# Reading a nanobody interface with a HlyD family secretion protein

The target, a HlyD family secretion protein from Pseudomonadota: RFANPDSLLLPGMFVRVVAPQSVVPNAILAPQTGISRDPKGNATALVVNRANKVERRTVTAAQAIGDRWLITSGLKAGDRLIVEGTDKVQPNDSVKPVPVGQPASAQSAK

The starting binder, a 114-residue nanobody (VHH): QVQLVESGGGLVQAGGSLRLSCAASGSIFNILAMGWYRQAPGKQRELVAAILSSGETIYADSVKGRFTLSRDNAKNTVYLQMNSLKPEDTAVYYCNVYADSNYWGQGTQVTVSS

Here is the predicted structure of the unmutated complex.
């Protein structure tokens, strides 16, 4: 078996991500499409770590503001939040993150 | 705990302008977001504009380019400058402050006549 330096044989998946703005202190807006609920009702998010692997985070989604959640814990500036492809990946999967080229206005009238 | 004082509503002709203000007072620490929502008769309350403690703003698509939200941190006051008003902007406008919980103002009527 030959080593394959390209990932053509790997189950890599493309996901779309946003990096929340750097903010002073304790509030981040995250697209609601990037926030889910676990069976206990806790808000969760999937982020891509420095190794391009998926991590699940428990977050505090304090309030919906338009098509965003006000996140007060669990995410920080610079985190790469998965907003598309969340149903296709699991924690610890390797992914190819693609920055969102279409802001929320393409998805929502309100 | 938190008291919200709204002002600036009224009757205006289409194409005109109004400026709403909302001052938050009381036990006001750790305000995370301030903004405005509106509710027209027979419709659900909808976001107009909000500003986070970071200074980040979000606007409803229907008001982008016409409305401007600004904040005076020293006075814990937000202002909504509403330009190029249309009859569909007619609604009760509510100030909203999120801190330890959600606080809402009493609402101020904005009426835009054609």
């Amino acid at each position: 078996r030959f080593a394959n330096p390209d990932s053509l044989l790997l189950p890599g998946m493309f996901v779309r991500v946003v990096a929340p703005q750097s903010v002073v202190p304790n509030a981040i807006l995250a697209p609601q499409t990037g926030i889910s609920r676990d069976p206990k009702g806790n808000a969760t998010a999937l982020v891509v770590n420095r190794a391009n692997k998926v991590e699940r985070r428990t977050v505090t989604a304090a309030q919906a503001i338009g098509d965003r959640w006000l996140i007060t814990s669990g995410l920080k500036a610079g985190d790469r939040l998965i907003v598309e492809g969340t149903d296709k990946v699991q924690p610890n999967d390797s992914v190819k993150p693609v920055p969102v080229g279409q802001p929320a206005s393409a998805q929502s009238a309100k | 705990q938190v008291q919200l004082v709204e002002s600036g509503g009224g009757l205006v002709q289409a194409g005109g302008s109004l400026r709403l203000s909302c001052a938050a007072s009381g036990s006001i620490f750790n305000i995370l977001a301030m903004g405005w929502y509106r509710q027209a008769p027979g419709k659900q309350r909808e976001l107009v504009a909000a500003i986070l403690s970071s200074g980040e703003t979000i606007y409803a698509d229907s008001v982008k380019g016409r409305f401007t939200l600004s904040r005076d941190n020293a006075k814990n006051t937000v202002y909504l400058q509403m330009n190029s008003l249309k009859p569909e902007d007619t609604a009760v406008y509510y100030c909203n402050v999120y801190a330890d919980s959600n606080y809402w103002g009493q609402g101020t009527q904005v009426t835009v006549s054609s």

The site lies mostly on strands, where the target offers hydrophobic Leu29, Ile65 and Leu70 alongside polar Gln63. The binder meets it with Leu32 in CDR1, framework Leu47, Leu52, Glu56 and Ile58 in CDR2, and Asn96, Tyr98 and Asn102 in CDR3. Numbering is sequential along each chain and follows no antibody scheme.

All structures and binding effects here are computed rather than measured. Each mutant changes the binder and is compared with its parent, the best design so far.

## 1. p.Leu32Ile

What is p.Leu32Ile, in CDR1, likely to do to binding?

Prediction: Likely enhance it.

Leucine meets target Leu70; isoleucine also reaches target Val23 and Ala27, suggesting that branching nearer the backbone suits this hydrophobic patch. Binder Tyr37 gains hydrogen bonds to target Gln63 and the Ala64 backbone, although some CDR2 packing is lost. This mutant becomes the parent.

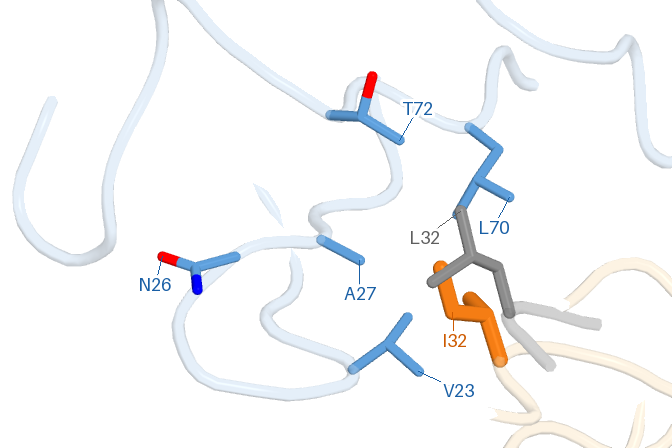
The p.Leu32Ile change, with the old side chain gray, the new one orange, and target residues including Val23, Ala27 and Leu70 blue. Only one of the repeated predictions is pictured each time, with dashes for its possible hydrogen bonds; only those that persist from model to model count as bonds in the text.

## 2. p.Ala33Thr, p.Ser54Thr, p.Ile58Trp

Were the binder to carry p.Ala33Thr, p.Ser54Thr and p.Ile58Trp, how would it fare?

Prediction: Likely better than the parent.

In CDR1, Thr33 hydrogen-bonds to target Gln63, where alanine only grazed target Ile65. In CDR2, Thr54 firms up a faint contact with target Val23, and Trp58 keeps target Ile65 while trading Arg68 for Gly66. Binder Tyr37 and Asn102 lose hydrogen bonds to the target's Ala64 backbone and Gln63, respectively. All three changes carry forward, though this mutant cannot apportion credit.

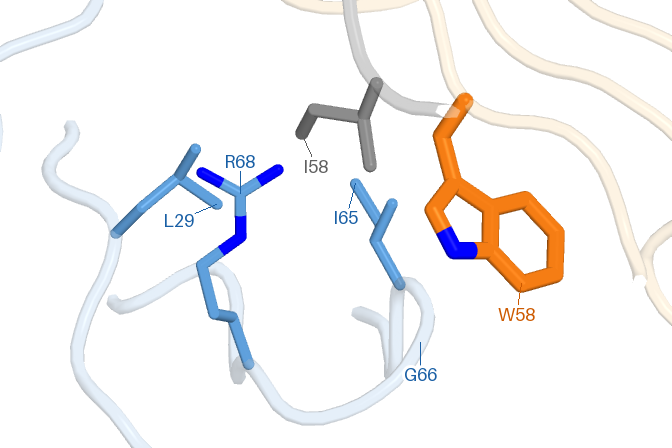
The p.Ile58Trp change beside target Ile65, Gly66 and Arg68.

## 3. p.Tyr98Asp

Would p.Tyr98Asp be preferred over the parent for engaging the target?

Prediction: No, the parent is expected to bind far better.

In CDR3, Tyr98 spreads across target Ala62, Gln63, Leu70 and Thr72. With aspartate, the binder cannot be placed reliably. A short, charged side chain probably cannot replace that broad aromatic surface.

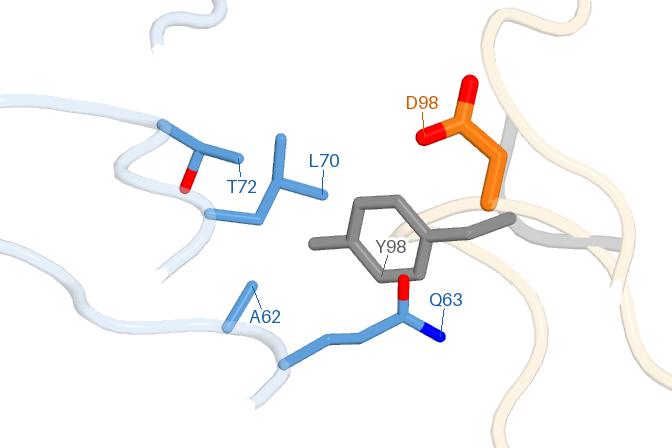
The p.Tyr98Asp change, overlaid on the parent's pose near target Ala62, Gln63 and Leu70.

## 4. p.Trp58Ile

Is the p.Trp58Ile mutant going to bind worse or better?

Prediction: Worse.

Isoleucine retains target Ile65 but loses Gly66, and binder Tyr37 regains its bond to the target's Ala64 backbone. This reversal isolates tryptophan's contribution: its wide ring plausibly covers backbone that glycine leaves exposed.

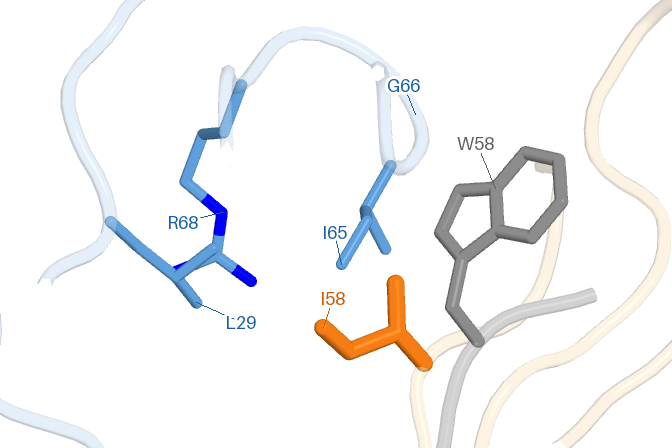
The p.Trp58Ile change beside target Ile65 and Gly66.

## 5. p.Thr33Ile, p.Ser53Glu, p.Thr54Asn

Do p.Thr33Ile, p.Ser53Glu and p.Thr54Asn make a better or a worse binder?

Prediction: A worse binder.

Binder Ile33 exchanges the hydrogen bond to target Gln63 for packing against Ile65 and Leu70. Binder Glu53 leaves the target's Val23 backbone for Val24, while binder Asn54 slips off Val23 and only brushes target Gln21 and Ser22. Binder Asn96 and Tyr98 also lose Gln63. Leaving that amide short of partners may contribute, but no change is isolated.

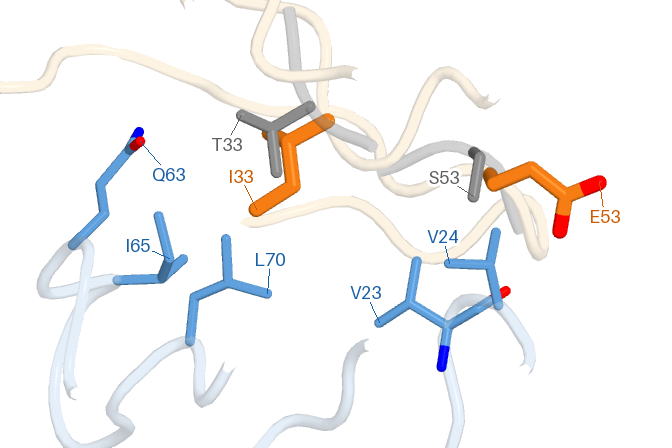
The p.Thr33Ile and p.Ser53Glu changes with target Val23, Val24, Gln63 and Ile65.

## 6. p.Leu52Trp, p.Thr54Leu, p.Trp58Tyr

Would p.Leu52Trp, p.Thr54Leu and p.Trp58Tyr hurt or help the binder's grip?

Prediction: They would weaken it greatly.

In the parent, these CDR2 positions cover target Leu29, Val23 and the Ile65–Gly66 pair, respectively. No dependable arrangement emerges for the mutant. Crowding is possible, though any of the three could be responsible.

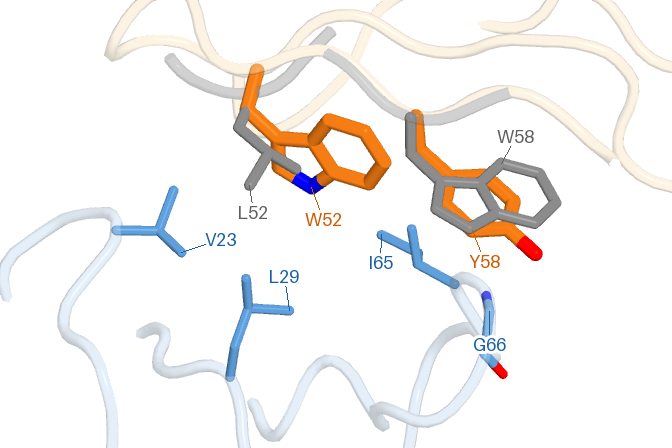
The p.Leu52Trp and p.Trp58Tyr changes, overlaid on the parent's pose near target Leu29, Ile65 and Gly66.

## 7. p.Leu52Ser

What is p.Leu52Ser likely to do to binding?

Prediction: Likely diminish it sharply.

Binder Leu52 rests against target Leu29, whereas serine leaves the binding mode uncertain. A small polar side chain presumably forfeits the benefit of burying two greasy surfaces together.

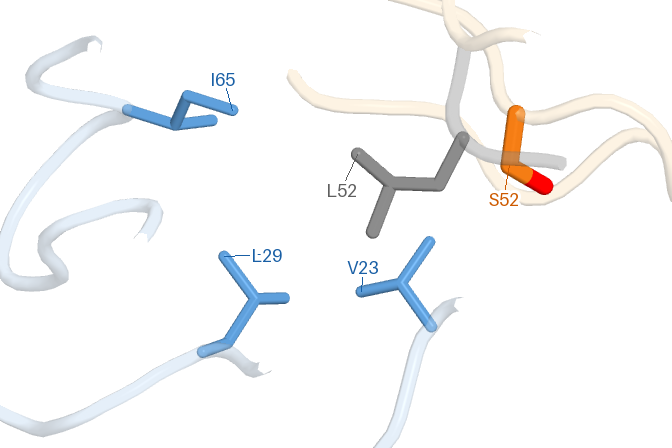
The p.Leu52Ser change, overlaid on the parent's pose near target Val23, Leu29 and Ile65.

## 8. p.Ser53Ile

Were the binder to carry p.Ser53Ile in CDR2, how would it fare?

Prediction: Likely better than the parent.

Serine's hydrogen bond to the target's Val23 backbone disappears, and isoleucine only skims target Val23 and Val24. These contacts do not explain the gain. The change carries forward.

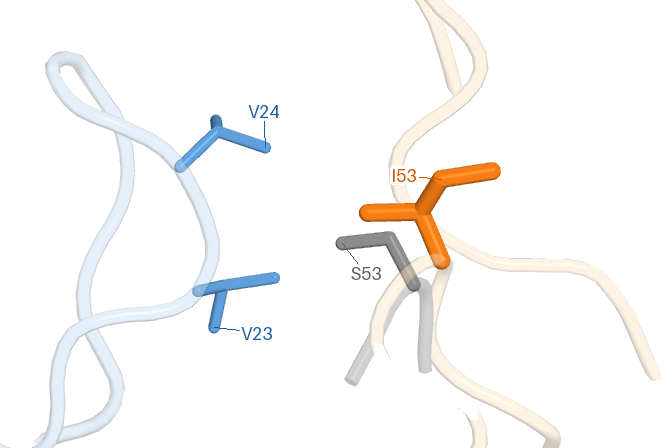
The p.Ser53Ile change beside target Val23 and Val24.

## 9. p.Ser101Gly

Would p.Ser101Gly be preferred over the parent?

Prediction: No; the two are expected to bind about equally.

Neither residue at this CDR3 position holds a lasting target contact. Elsewhere, binder Asn102 gains a hydrogen bond to target Gln63, and binder Glu56 loses one to target Gln21. The parent keeps serine.

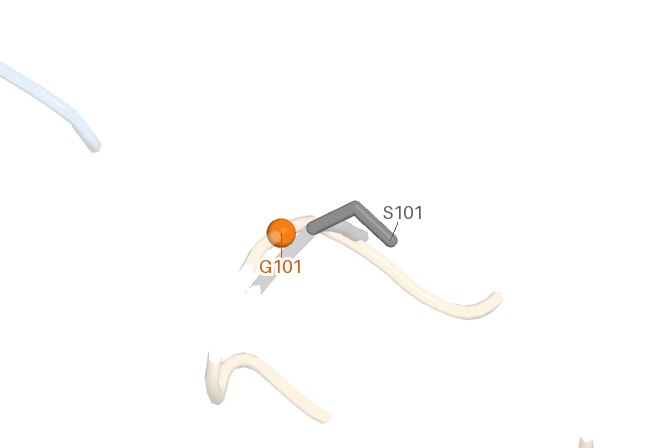
The p.Ser101Gly change, with no target residue near enough to draw.

## 10. p.Leu52Ile, p.Thr54Leu, p.Tyr98Leu

Is a mutant with p.Leu52Ile, p.Thr54Leu and p.Tyr98Leu going to bind worse or better?

Prediction: Far worse.

The parent's Leu52 now touches target Val23 and Leu29, its Thr54 shares Val23, and its Tyr98 covers the patch around target Leu70. The mutant yields no trustworthy complex. Every replacement is hydrophobic, which suggests that shape matters too.

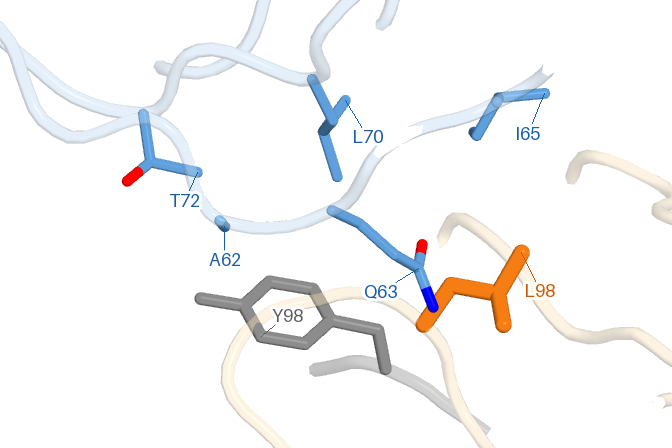
The p.Tyr98Leu change, overlaid on the parent's pose near target Ala62, Leu70 and Thr72.

## 11. p.Ile53Ser, p.Trp58Phe, p.Tyr98Ile

Do p.Ile53Ser, p.Trp58Phe and p.Tyr98Ile make a better or a worse binder?

Prediction: A much worse binder.

The changes restore serine near target Val23, shrink the ring over target Ile65 and Gly66, and remove the ring over target Leu70. Lost aromatic surface may matter, but the mutant cannot be positioned reliably and the causes remain entangled.

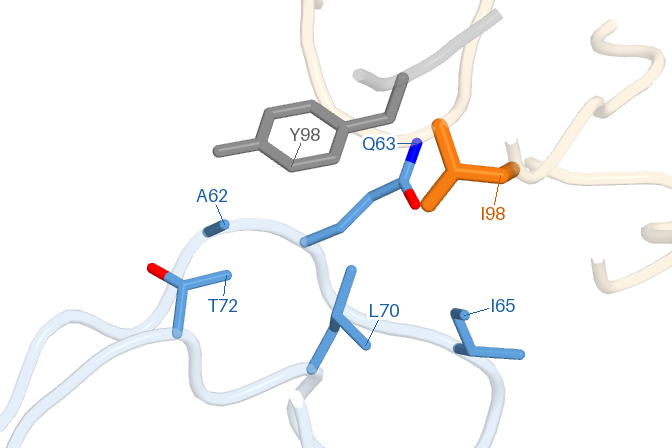
The p.Tyr98Ile change, overlaid on the parent's pose near target Ala62, Leu70 and Thr72.

## 12. p.Ile32Phe

Would p.Ile32Phe hurt or help the binder's grip?

Prediction: It would weaken it greatly.

Isoleucine nestles against target Ala27 and Leu70. Phenylalanine keeps Ala27 but swaps Leu70 for target Val24 and Thr72, and the binder shifts. The ring is probably too bulky for the original fit.

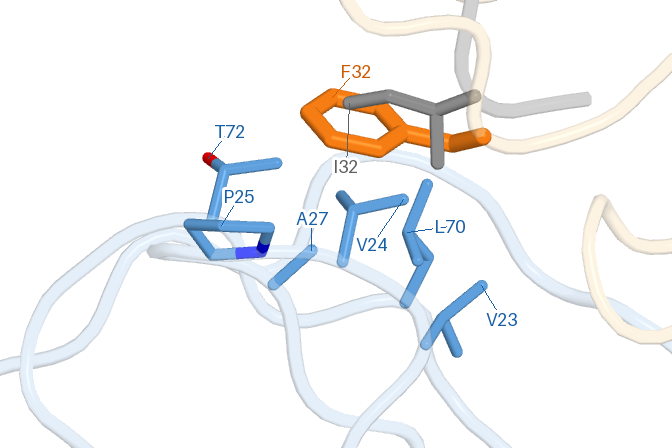
The p.Ile32Phe change among target Val24, Ala27, Leu70 and Thr72.

## 13. p.Leu52Phe

What is p.Leu52Phe likely to do to binding?

Prediction: Likely diminish it.

Phenylalanine keeps leucine's contacts with target Val23 and Leu29 and adds Ile65, so contacts alone do not explain the loss. A rigid ring may simply fit less comfortably.

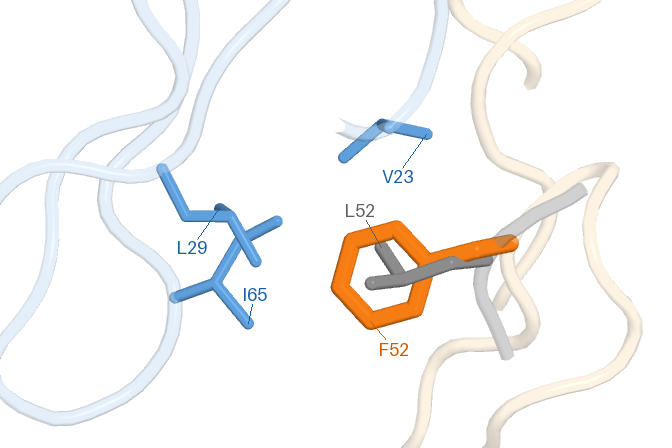
The p.Leu52Phe change beside target Val23, Leu29 and Ile65.

## 14. p.Asn102His

Were the binder to carry p.Asn102His in CDR3, how would it fare?

Prediction: Likely better than the parent.

Asparagine hardly reaches target Gln63. Histidine lies against it and hydrogen-bonds to the target's Ala62 backbone, so a ring that both packs and bonds seems to suit this spot. Binder Tyr37 replaces binder Asn96 as a hydrogen-bond partner of Gln63. This mutant becomes the parent.

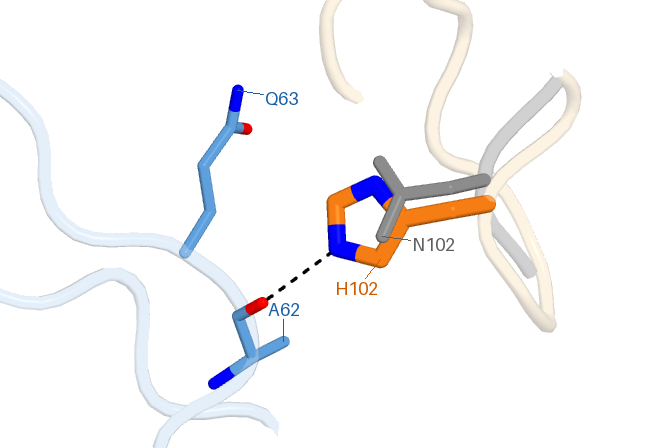
The p.Asn102His change beside target Ala62 and Gln63.

## 15. p.Ile32Asn

Would p.Ile32Asn be preferred over the parent?

Prediction: No, the parent is expected to bind far better.

Isoleucine sits against target Ala27 and Leu70; with asparagine, no convincing placement appears. Those nonpolar side chains probably offer an amide nothing in return for the water it must shed.

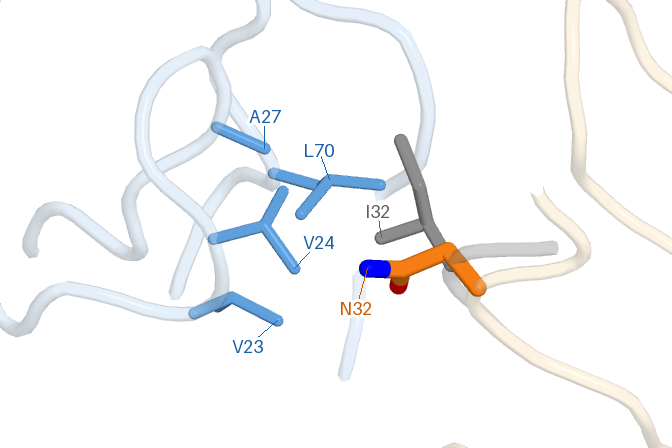
The p.Ile32Asn change, overlaid on the parent's pose near target Ala27 and Leu70.

## 16. p.Tyr98Lys

Is the p.Tyr98Lys mutant going to bind worse or better?

Prediction: Far worse.

Tyrosine covers target Ala62, Leu70 and Thr72, while lysine leaves the complex unresolved. Both charges fare badly here, suggesting that this patch prefers a broad, neutral side chain.

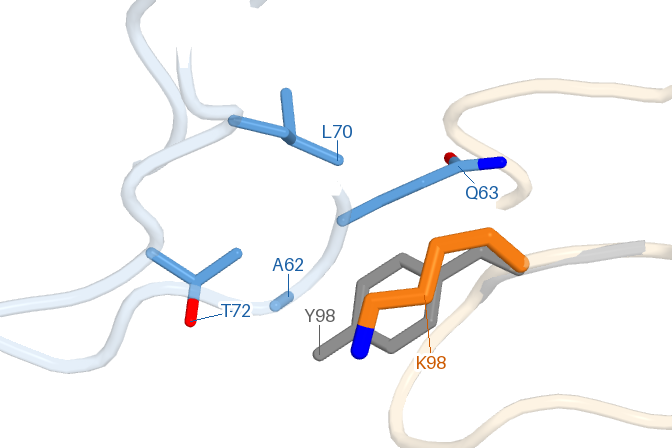
The p.Tyr98Lys change, overlaid on the parent's pose near target Ala62, Leu70 and Thr72.

## What does this target want?

The best design is mutant 14, carrying p.Leu32Ile, p.Ala33Thr, p.Ser53Ile, p.Ser54Thr, p.Ile58Trp and p.Asn102His. It is predicted to bind far better than the start, with moderate confidence in the modelled interface.

Its sequence: QVQLVESGGGLVQAGGSLRLSCAASGSIFNIITMGWYRQAPGKQRELVAAILITGETWYADSVKGRFTLSRDNAKNTVYLQMNSLKPEDTAVYYCNVYADSHYWGQGTQVTVSS

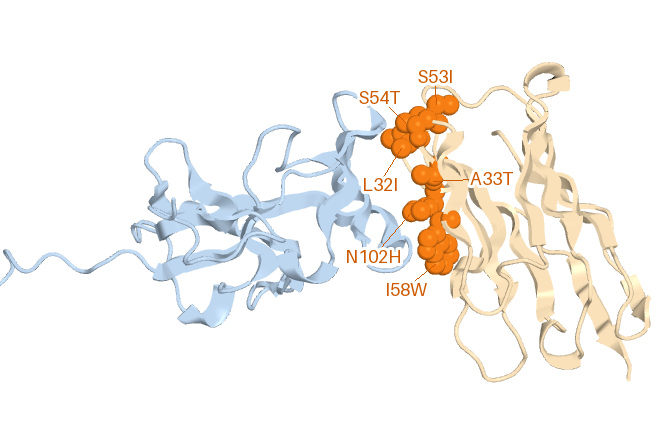
The whole final complex, target pale blue and binder pale orange, with side chains that differ from the start as orange spheres.

The predictions favor medium-sized aliphatic side chains at two binder positions: Ile32 against target Ala27 and Leu70, and Leu52 against target Val23 and Leu29. They favor broad aromatics at two more: Trp58 over target Ile65 and Gly66, and Tyr98 over target Ala62, Leu70 and Thr72.

Around this core, the favored design surrounds target Gln63 with hydrogen bonds from binder Thr33 and Tyr37 and with the ring of binder His102. Binder Glu56 bonds to target Gln21 and forms a salt bridge with target Arg68, while binder Leu47 and Thr54 meet target Ile65 and Val23, respectively. Neither threonine is tested alone, and binder Ile53 is preferred for unclear reasons.

The predictions argue against polar residues or phenylalanine at binder positions 32 and 52, a return to isoleucine at 58, and either charge at 98.